Mutating an antibody Fv against an archaeal dephospho-CoA kinase

The target was the GTP-dependent dephospho-CoA kinase of Pyrobaculum arsenaticum: MTCYKLSRRRDLFAFPYPLTVWRDPPRSVEVVRDFVESYDIRHIYTVGDVVTRNFLEYGLAPTSVAVDEKTRRGIKVEGLGLYKRVIRVNNPPGYITEEAWAAVEEAVEGGVLIKVDGEEDMLSLAFIKLAPPRSVVAYGHYLGALVAIPVDWYRDSILRLFNYLEQCQQKA

The starting antibody Fv was: VH: EVQLLESGGDLVQPGGSLRLSCAASGFTFSSYAMSWVRQAPGKGLEWVSAISGSGGRTNYADSVKGRFTISRDNSQNTLYLQMNSLRVEDTAVYICAKDWGYRYGYFDYWGQGTLVTVSS VL: DIQMTQSPSSLSASVGDRVTITCRASQGISSWLAWFQQKPGKAPKSLIYAASKLQSKVPTQFSGSGSGTDFTLTISSLQPEDFATYYCQQYYDYPYTFGGGTKVEIK

This is the structural model for those sequences.
């Protein structure tokens, strides 16, 4: 997969796409769990340290996860040791690098912890593109909400955001 | 570390009932789906039932639907299998298995099992 | 239900031999297939998930391949500790189903 970088229309990447849950955990996780059970969702992918911690802590273990390398000491994610395959990638802010694509290609099959040196938030788009049917991709919204994208319903709509990315030369 | 300890296997007569338990430790129990898998003596593995992390969704093999009930108590970290109307063909070692995720379908940890014998 | 046909049902081989076990699904299951090893009196042990991905701490003589309906477990150089029965399992859809098993006997 080709390297991409955010070029324009950053406001569209910050839009609170469905399903957006405006509740604090654990209630935010409980809403997603109800959706997962009601619609027989099979795969859950979390992008971000806080989302991943909340899902693991509040009873919704993800299939694979992506977190950044620069976790401050006050932000620890318990339960990451159960992800036996660990992939480390470099991913600068606003990028989806070739190595990030390769890591997500492996992670959608399950059991992977991606450790990102840089920023992991753009990897949510890679997960949305590559996730199998019956998947949810969850990440945090900058206003404090939980965003959970059921790919069967919203993949194509979200992938239009690639129109606002530019292809890049390999940058690690 | 993950441990799964089954108990409750016994000798019962056809038509009888039995309740199996699986004590779990080493992970956040409520975050993961759980399954029962059985193995008849000298035979292969057969998936029996699965339950979601919350207990809100259950699935059963056709051979046990209507007779077996899977449940869990997340406050006690315990998985259960209530087996009613037992038949000779239910004779097996029953094994508790942890799903890799909330509902992935791949089992990363297995218990040792508990033997159920159904015999006249 | 998705039937898993595993072959052979048993085989005998010498230490160092290359061993190939096959598993066929009655319908397409993409790559949602696992391989397990079970020794007598022991719980199954996970070897391979997603058809080809090695579980952690699994020795590198084990490999898996295939997609769709036809899958293969290969032991590239059989070791004495590899005496066991091997099962494939599909996890594409409920009910999850296993192959009939392949008993590997070492001479």
């Amino acid at each position: 997969m080709t390297c991409y970088k955010l070029s324009r229309r950053r406001d569209l990447f910050a839009f609170p796409y469905p399903l957006t849950v405006w509740r604090d955990p654990p209630r935010s996780v409980e809403v997603v769990r109800d959706f997962v059970e009601s619609y027989d969702i099979r795969h859950i992918y979390t992008v971000g340290d806080v989302v991943t911690r909340n899902f693991l802590e509040y009873g919704l273990a993800p299939t694979s996860v992506a977190v950044d390398e620069k976790t401050r000491r006050g932000i620890k994610v318990e339960g990451l040791g159960l992800y036996k395959r660990v992939i480390r990638v470099n991913n600068p802010p606003g990028y989806i690098t070739e190595e990030a694509w390769a890591a997500v290609e492996e992670a959608v099959e399950g059991g992977v912890l991606i450790k990102v040196d840089g920023e992991e938030d753009m990897l949510s788009l890679a997960f949305i593109k590559l996730a199998p049917p019956r998947s949810v991709v969850a990440y945090g919204h900058y206003l404090g909400a939980l965003v959970a994208i059921p790919v069967d319903w919203y993949r194509d709509s979200i992938l239009r955001l690639f129109n606002y990315l530019e292809q890049c030369q390999q940058k690690a | 570390e993950v441990q799964l300890l089954e108990s409750g296997g016994d000798l019962v007569q056809p038509g009888g009932s039995l309740r199996l338990s699986c004590a779990a430790s080493g992970f956040t129990f409520s975050s993961y789906a759980m399954s029962w898998v059985r193995q008849a003596p000298g035979k292969g593995l057969e998936w029996v039932s699965a339950i979601s992390g919350s207990g809100g969704r259950t699935n059963y093999a056709d051979s046990v639907k209507g007779r077996f009930t899977i449940s869990r108590d997340n406050s006690q970290n315990t998985l259960y299998l209530q087996m009613n109307s037992l038949r000779v063909e239910d004779t097996a070692v029953y094994i508790c298995a942890k799903d890799w995720g909330y509902r992935y379908g791949y089992f990363d940890y297995w218990g040792q099992g508990t033997l159920v014998t159904v015999s006249s | 239900d998705i039937q898993m046909t595993q072959s052979p049902s048993s085989l005998s081989a010498s230490v160092g031999d290359r061993v190939t076990i096959t598993c066929r699904a009655s319908q397409g299951i993409s790559s949602w297939l696992a391989w397990f090893q079970q020794k007598p009196g022991k719980a199954p042990k996970s070897l391979i998930y997603a058809a080809s991905k090695l579980q952690s701490k699994v020795p590198t003589q084990f490999s898996g391949s295939g997609s769709g309906t036809d899958f293969t477990l290969t032991i590239s150089s059989l070791q004495p500790e590899d005496f066991a029965t091997y099962y494939c399992q599909q996890y594409y859809d409920y009910p999850y189903t296993f192959g009939g098993g392949t008993k590997v006997e070492i001479k």

Antibody residues are marked HC (heavy chain) or LC (light chain), and unmarked residues belong to the target. Numbering is sequential along each chain. All structures were computer models, and the effects on binding were predicted from them, not measured.

The site combined a largely nonpolar patch around Ala61, Thr63 and Leu82 with charged residues, including Glu37, Asp40, Arg42, Lys84 and Glu109. The loop from HC Trp100 to HC Tyr104 lay across it. HC Ser52 and HC Ser54 hydrogen-bonded to Glu37, while LC Trp32 rested against His43 and Pro132. This design was the first baseline, the running best against which mutations were judged.

Round 1 changed HC Gly101 to Ala and HC Arg103 to Trp, and was predicted to improve binding greatly. The glycine had only grazed Ala61, whereas alanine also brushed Pro62 and Thr63. HC position 103 exchanged a salt bridge with Asp40 for a hydrogen bond from its backbone to Arg42. The added methyl group may have steadied the loop and begun to cover the patch, but neither mutation was tested alone. Both entered the baseline.

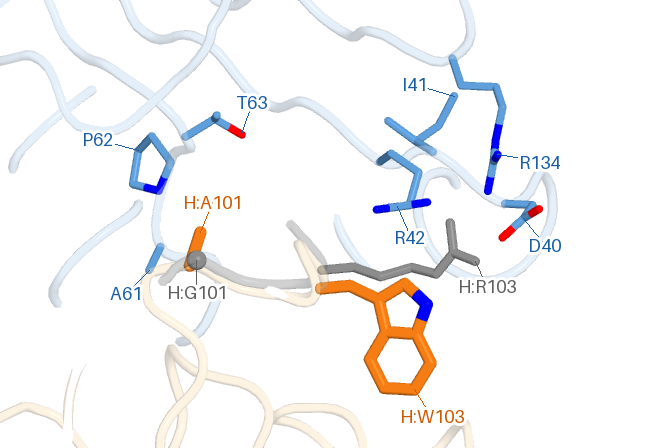
HC Gly101 to Ala and HC Arg103 to Trp, with old side chains gray, new ones orange, and target residues including Asp40, Arg42 and Ala61 blue. Only one of the repeated predictions is pictured each time, with dashes for its possible hydrogen bonds; the description keeps to bonds found in a majority of the models.

Round 2 returned HC Ala101 to Gly and changed HC Trp103 to Tyr. The pair was predicted to impair binding severely and was dropped. Tyrosine kept the backbone hydrogen bond to Arg42, so that bond was evidently not sufficient. Glycine lost the light contacts with Pro62 and Thr63, suggesting that a side chain mattered there, although the smaller ring at HC position 103 could have contributed.

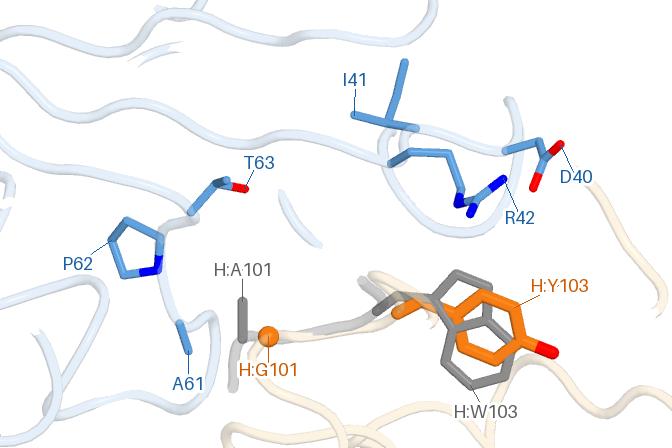
HC Ala101 to Gly and HC Trp103 to Tyr, near Arg42, Pro62 and Thr63.

Round 3 combined HC Ala101 to Leu, LC Gln55 to Glu and LC Ser56 to Asp, which together were predicted to improve binding. Leucine packed against Thr63 and Leu82, and both new carboxylates formed salt bridges with Lys84, previously contacted only by neutral residues at these positions. The antibody shifted, costing HC Ser31 its hydrogen bonds but giving HC Trp100 one to the Leu82 backbone. Nonpolar burial and charge pairing were both plausible causes, and all three mutations were carried forward.

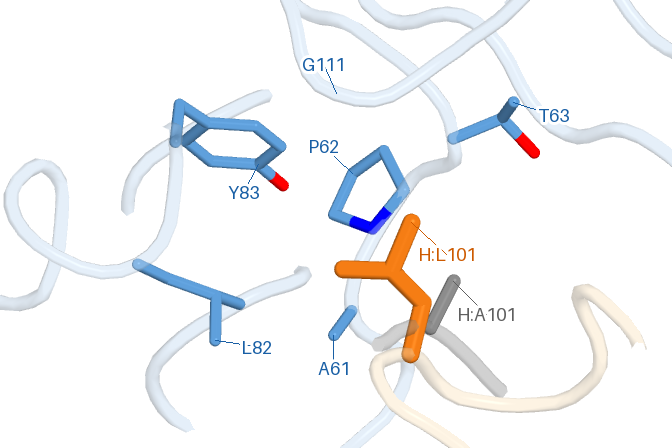
HC Ala101 to Leu, beside Thr63, Leu82 and Tyr83.

Round 4 changed HC Leu101 to Phe, HC Trp103 to Ala, LC Ser31 to Lys and LC Trp32 to Tyr, leaving predicted binding about the same. Phenylalanine extended leucine's contacts to Pro62, Tyr83 and Gly111, lysine paired with Glu109, and tyrosine hydrogen-bonded to His43. Alanine lay against Arg42, but the tryptophans' packing against Glu37 and Glu109 was gone. Gains and losses may have cancelled, and the baseline stood.

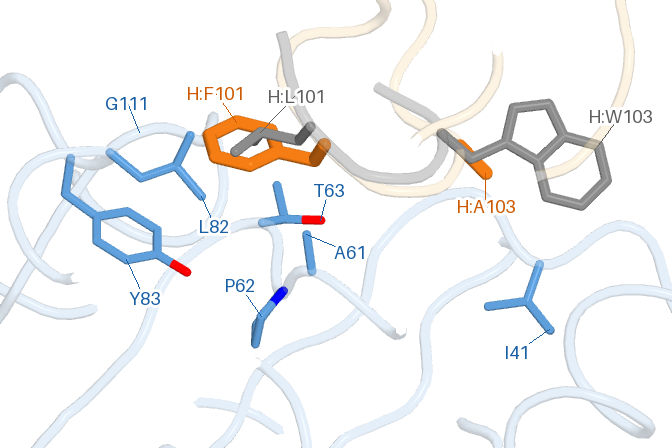
HC Leu101 to Phe and HC Trp103 to Ala, with Ile41, Pro62 and Tyr83.

In round 5, HC Gly53 to Pro, HC Asn59 to Tyr and HC Leu101 to Met were predicted to make little difference to binding. Proline grazed Glu37 and tyrosine hydrogen-bonded to Asp40, where neither predecessor had made steady contact. Methionine kept Thr63 but traded Leu82 for Tyr83. HC Arg57 meanwhile exchanged packing for hydrogen bonds to the target backbone, so the interface seemed merely rearranged. Nothing was kept.

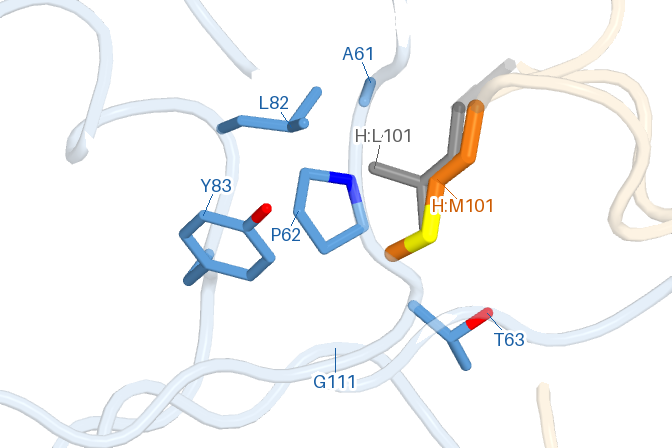
HC Leu101 to Met, among Thr63, Leu82 and Tyr83.

Round 6 joined HC Ser30 to Asp with HC Asn59 to Tyr and HC Leu101 to Met. This set was predicted to impair binding slightly and was discarded. Tyrosine again reached Asp40, methionine contacted Thr63, Leu82 and Tyr83, and aspartate, like serine, only skimmed Gly59. An unpartnered charge, or the lost bond from the LC Tyr91 backbone to Arg42, might have cost a little, but the contacts gave no clear cause.

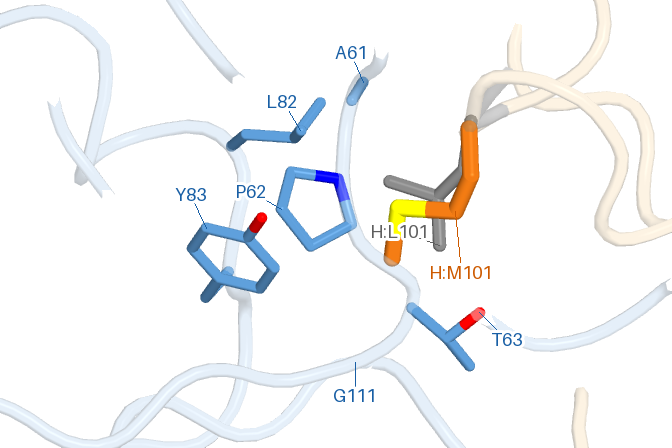
HC Leu101 to Met, shown with Pro62, Thr63 and Leu82.

Round 7, HC Ser31 to Asn with HC Leu101 to Ala, was also predicted to impair binding slightly. Serine had simply rested on Gly59, whereas asparagine hydrogen-bonded to the backbones of Leu56, Gly59 and Leu60. Alanine, however, gave up leucine's packing, and HC Trp100 lost its bond to Leu82. Hydrogen bonds at a surface compete with water, which may explain why they did not repay the lost packing. The baseline was retained.

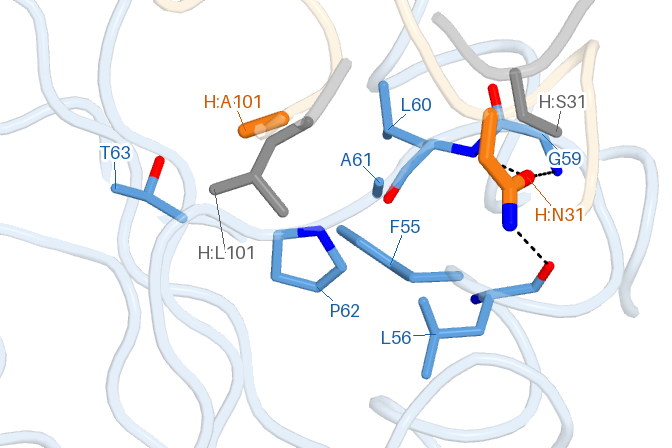
HC Ser31 to Asn and HC Leu101 to Ala, alongside Leu56, Gly59, Leu60 and Thr63.

Round 8 changed HC Asn59 to Tyr, HC Leu101 to Phe and HC Trp103 to Phe, with no appreciable change in predicted binding. HC Phe101 again covered more of the patch than leucine, and HC Phe103 added Val36 and Arg42 to tryptophan's contact with Glu37. The tyrosine only brushed Asp40 and Arg42. Lost packing of LC Tyr49 against Lys84 and LC Lys53 against Glu106 perhaps offset the gains, and the set was not adopted.

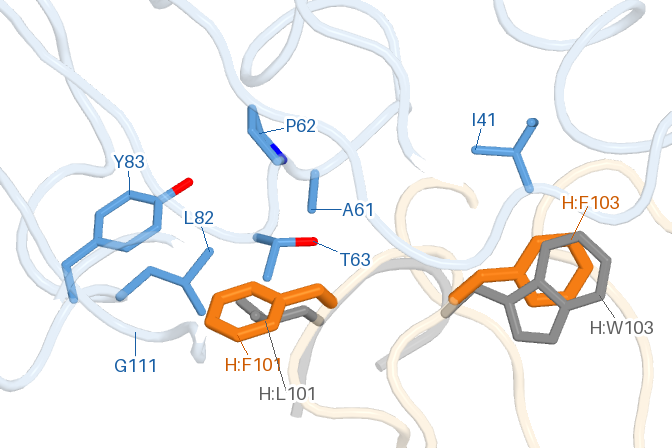
HC Leu101 to Phe and HC Trp103 to Phe, near Ile41, Leu82 and Tyr83.

Round 9 repeated those three mutations and added LC Ser30 to Arg and LC Tyr92 to Glu. The five were predicted to improve binding slightly and became part of the baseline. HC Phe101 covered the patch, HC Phe103 lay against Glu37 and Arg42, and HC Tyr59 hydrogen-bonded to Asp40. The new arginine reached Pro132, which serine had not, while the glutamate lost its predecessor's backbone hydrogen bonds to Arg42 and Arg134. Comparison with round 8 pointed to the LC pair for the small gain, without separating the two.

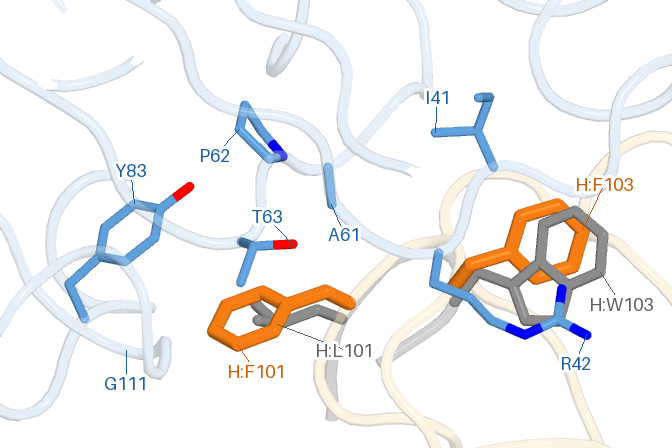
HC Leu101 to Phe and HC Trp103 to Phe, with Arg42, Thr63 and Gly111.

Round 10 introduced HC Thr28 to Lys and HC Ser30 to Arg, and predicted binding held level. The original residues had made little or no contact. Both replacements hydrogen-bonded to the Glu57 backbone, and arginine also leaned on Tyr58. Such peripheral contacts may barely repay the cost of ordering long, flexible side chains. Neither was kept.

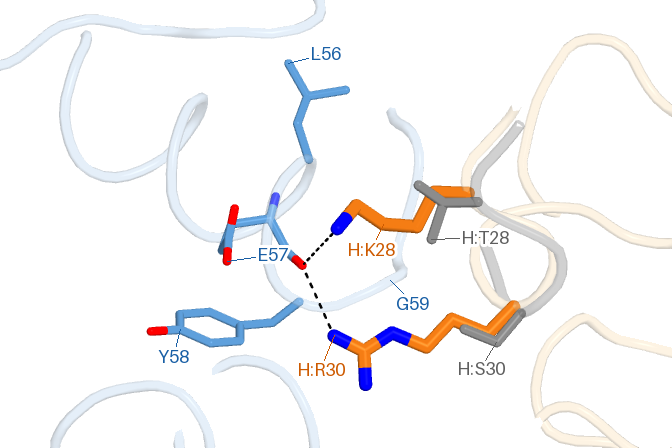
HC Thr28 to Lys and HC Ser30 to Arg, beside Glu57 and Tyr58.

In round 11, HC Ser54 to Thr was predicted to be about neutral for binding. Threonine preserved serine's hydrogen bond to Glu37, added another from its backbone, and packed against Arg33 and Glu37. The shared hydroxyl was apparently enough, and serine stayed.

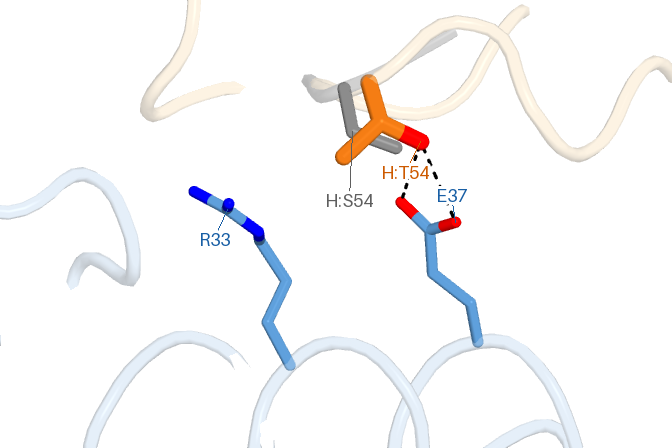
HC Ser54 to Thr, next to Arg33 and Glu37.

Round 12 tested HC Thr28 to Lys alone, which left predicted binding essentially unchanged. Unlike threonine, lysine reached the Glu57 backbone, but it formed no salt bridge with the side chain. This supported the reading of round 10, and the baseline remained.

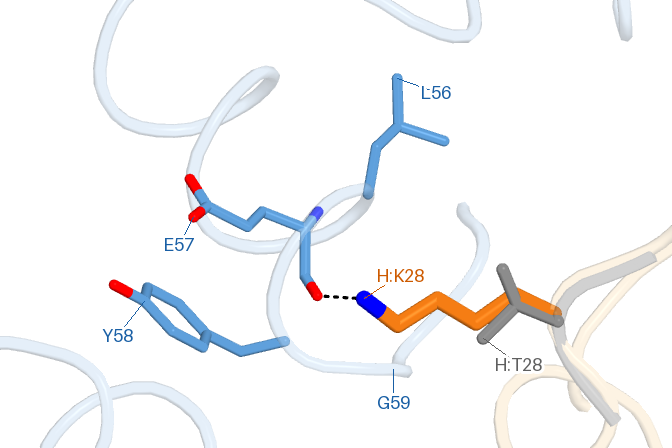
HC Thr28 to Lys, near Glu57 and Tyr58.

Round 13 changed HC Ala50 to Ser and was predicted neither to improve nor to impair binding. Neither residue touched the target steadily, so the hydroxyl presumably had no partner there. Alanine was retained.

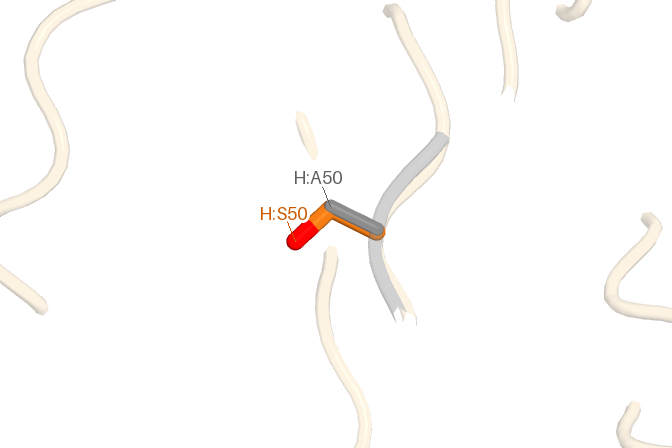
HC Ala50 to Ser, with no target residue close enough to draw.

Round 14 paired HC Arg57 to Lys with LC Ser31 to Thr, and predicted binding was much as before. Lysine still lay against Glu37 but lacked arginine's hydrogen bond to that residue's backbone and its salt bridge with Asp40. Threonine lost serine's hydrogen bond to Glu109. These polar contacts therefore seemed dispensable, or were offset by new ones such as HC Tyr59 with Arg42. Neither mutation was adopted.

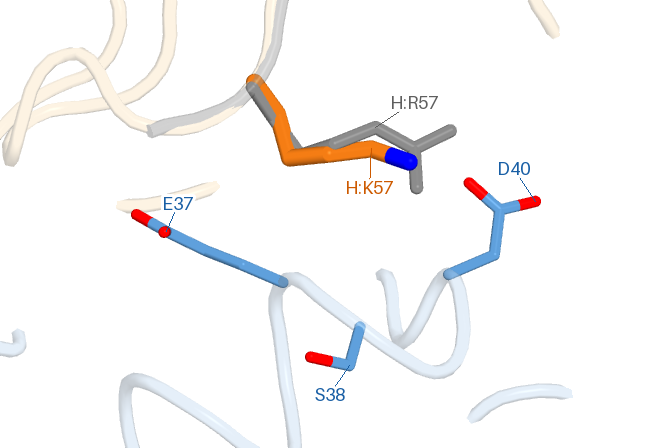
HC Arg57 to Lys, beside Glu37, Ser38 and Asp40.

The best design overall came from round 9: VH: EVQLLESGGDLVQPGGSLRLSCAASGFTFSSYAMSWVRQAPGKGLEWVSAISGSGGRTYYADSVKGRFTISRDNSQNTLYLQMNSLRVEDTAVYICAKDWFYFYGYFDYWGQGTLVTVSS VL: DIQMTQSPSSLSASVGDRVTITCRASQGIRSWLAWFQQKPGKAPKSLIYAASKLEDKVPTQFSGSGSGTDFTLTISSLQPEDFATYYCQQYEDYPYTFGGGTKVEIK

It carried HC Tyr59, HC Phe101 and HC Phe103, together with LC Arg30, LC Glu55, LC Asp56 and LC Glu92. These mutations were predicted to improve binding greatly over the start, and the interface was modelled with confidence.

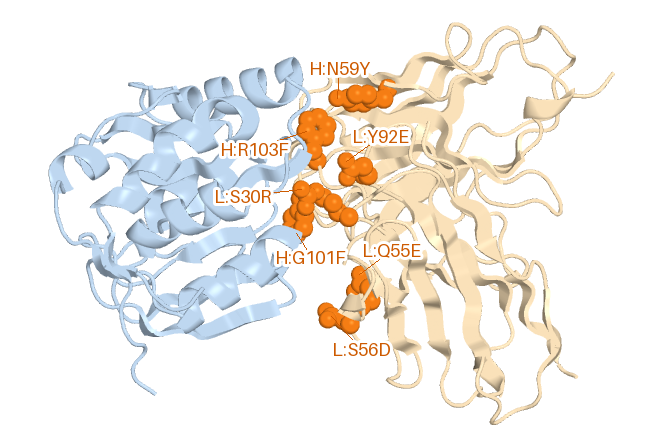
The final complex, with the target pale blue, the antibody pale orange and the mutated side chains as orange spheres.

The predictions favored an aromatic, largely nonpolar loop at HC positions 100 to 104. HC position 101 suited Leu or Phe, able to reach Thr63 and Leu82, while HC position 103 accepted Trp or Phe near Glu37 and Arg42, though a ring was not shown to be essential. HC Trp100, HC Tyr102 and HC Tyr104 supplied packing and hydrogen bonds but were never varied. Around this core, the favored design placed acidic residues at LC positions 55 and 56 opposite Lys84, and small hydroxyl side chains at HC positions 52 and 54 opposite Glu37. The predictions argued against shrinking HC position 101 to Ala or Gly, although it was always changed alongside other residues, and against relying on extra hydrogen bonds to the backbone from Leu56 to Leu60 in place of central packing.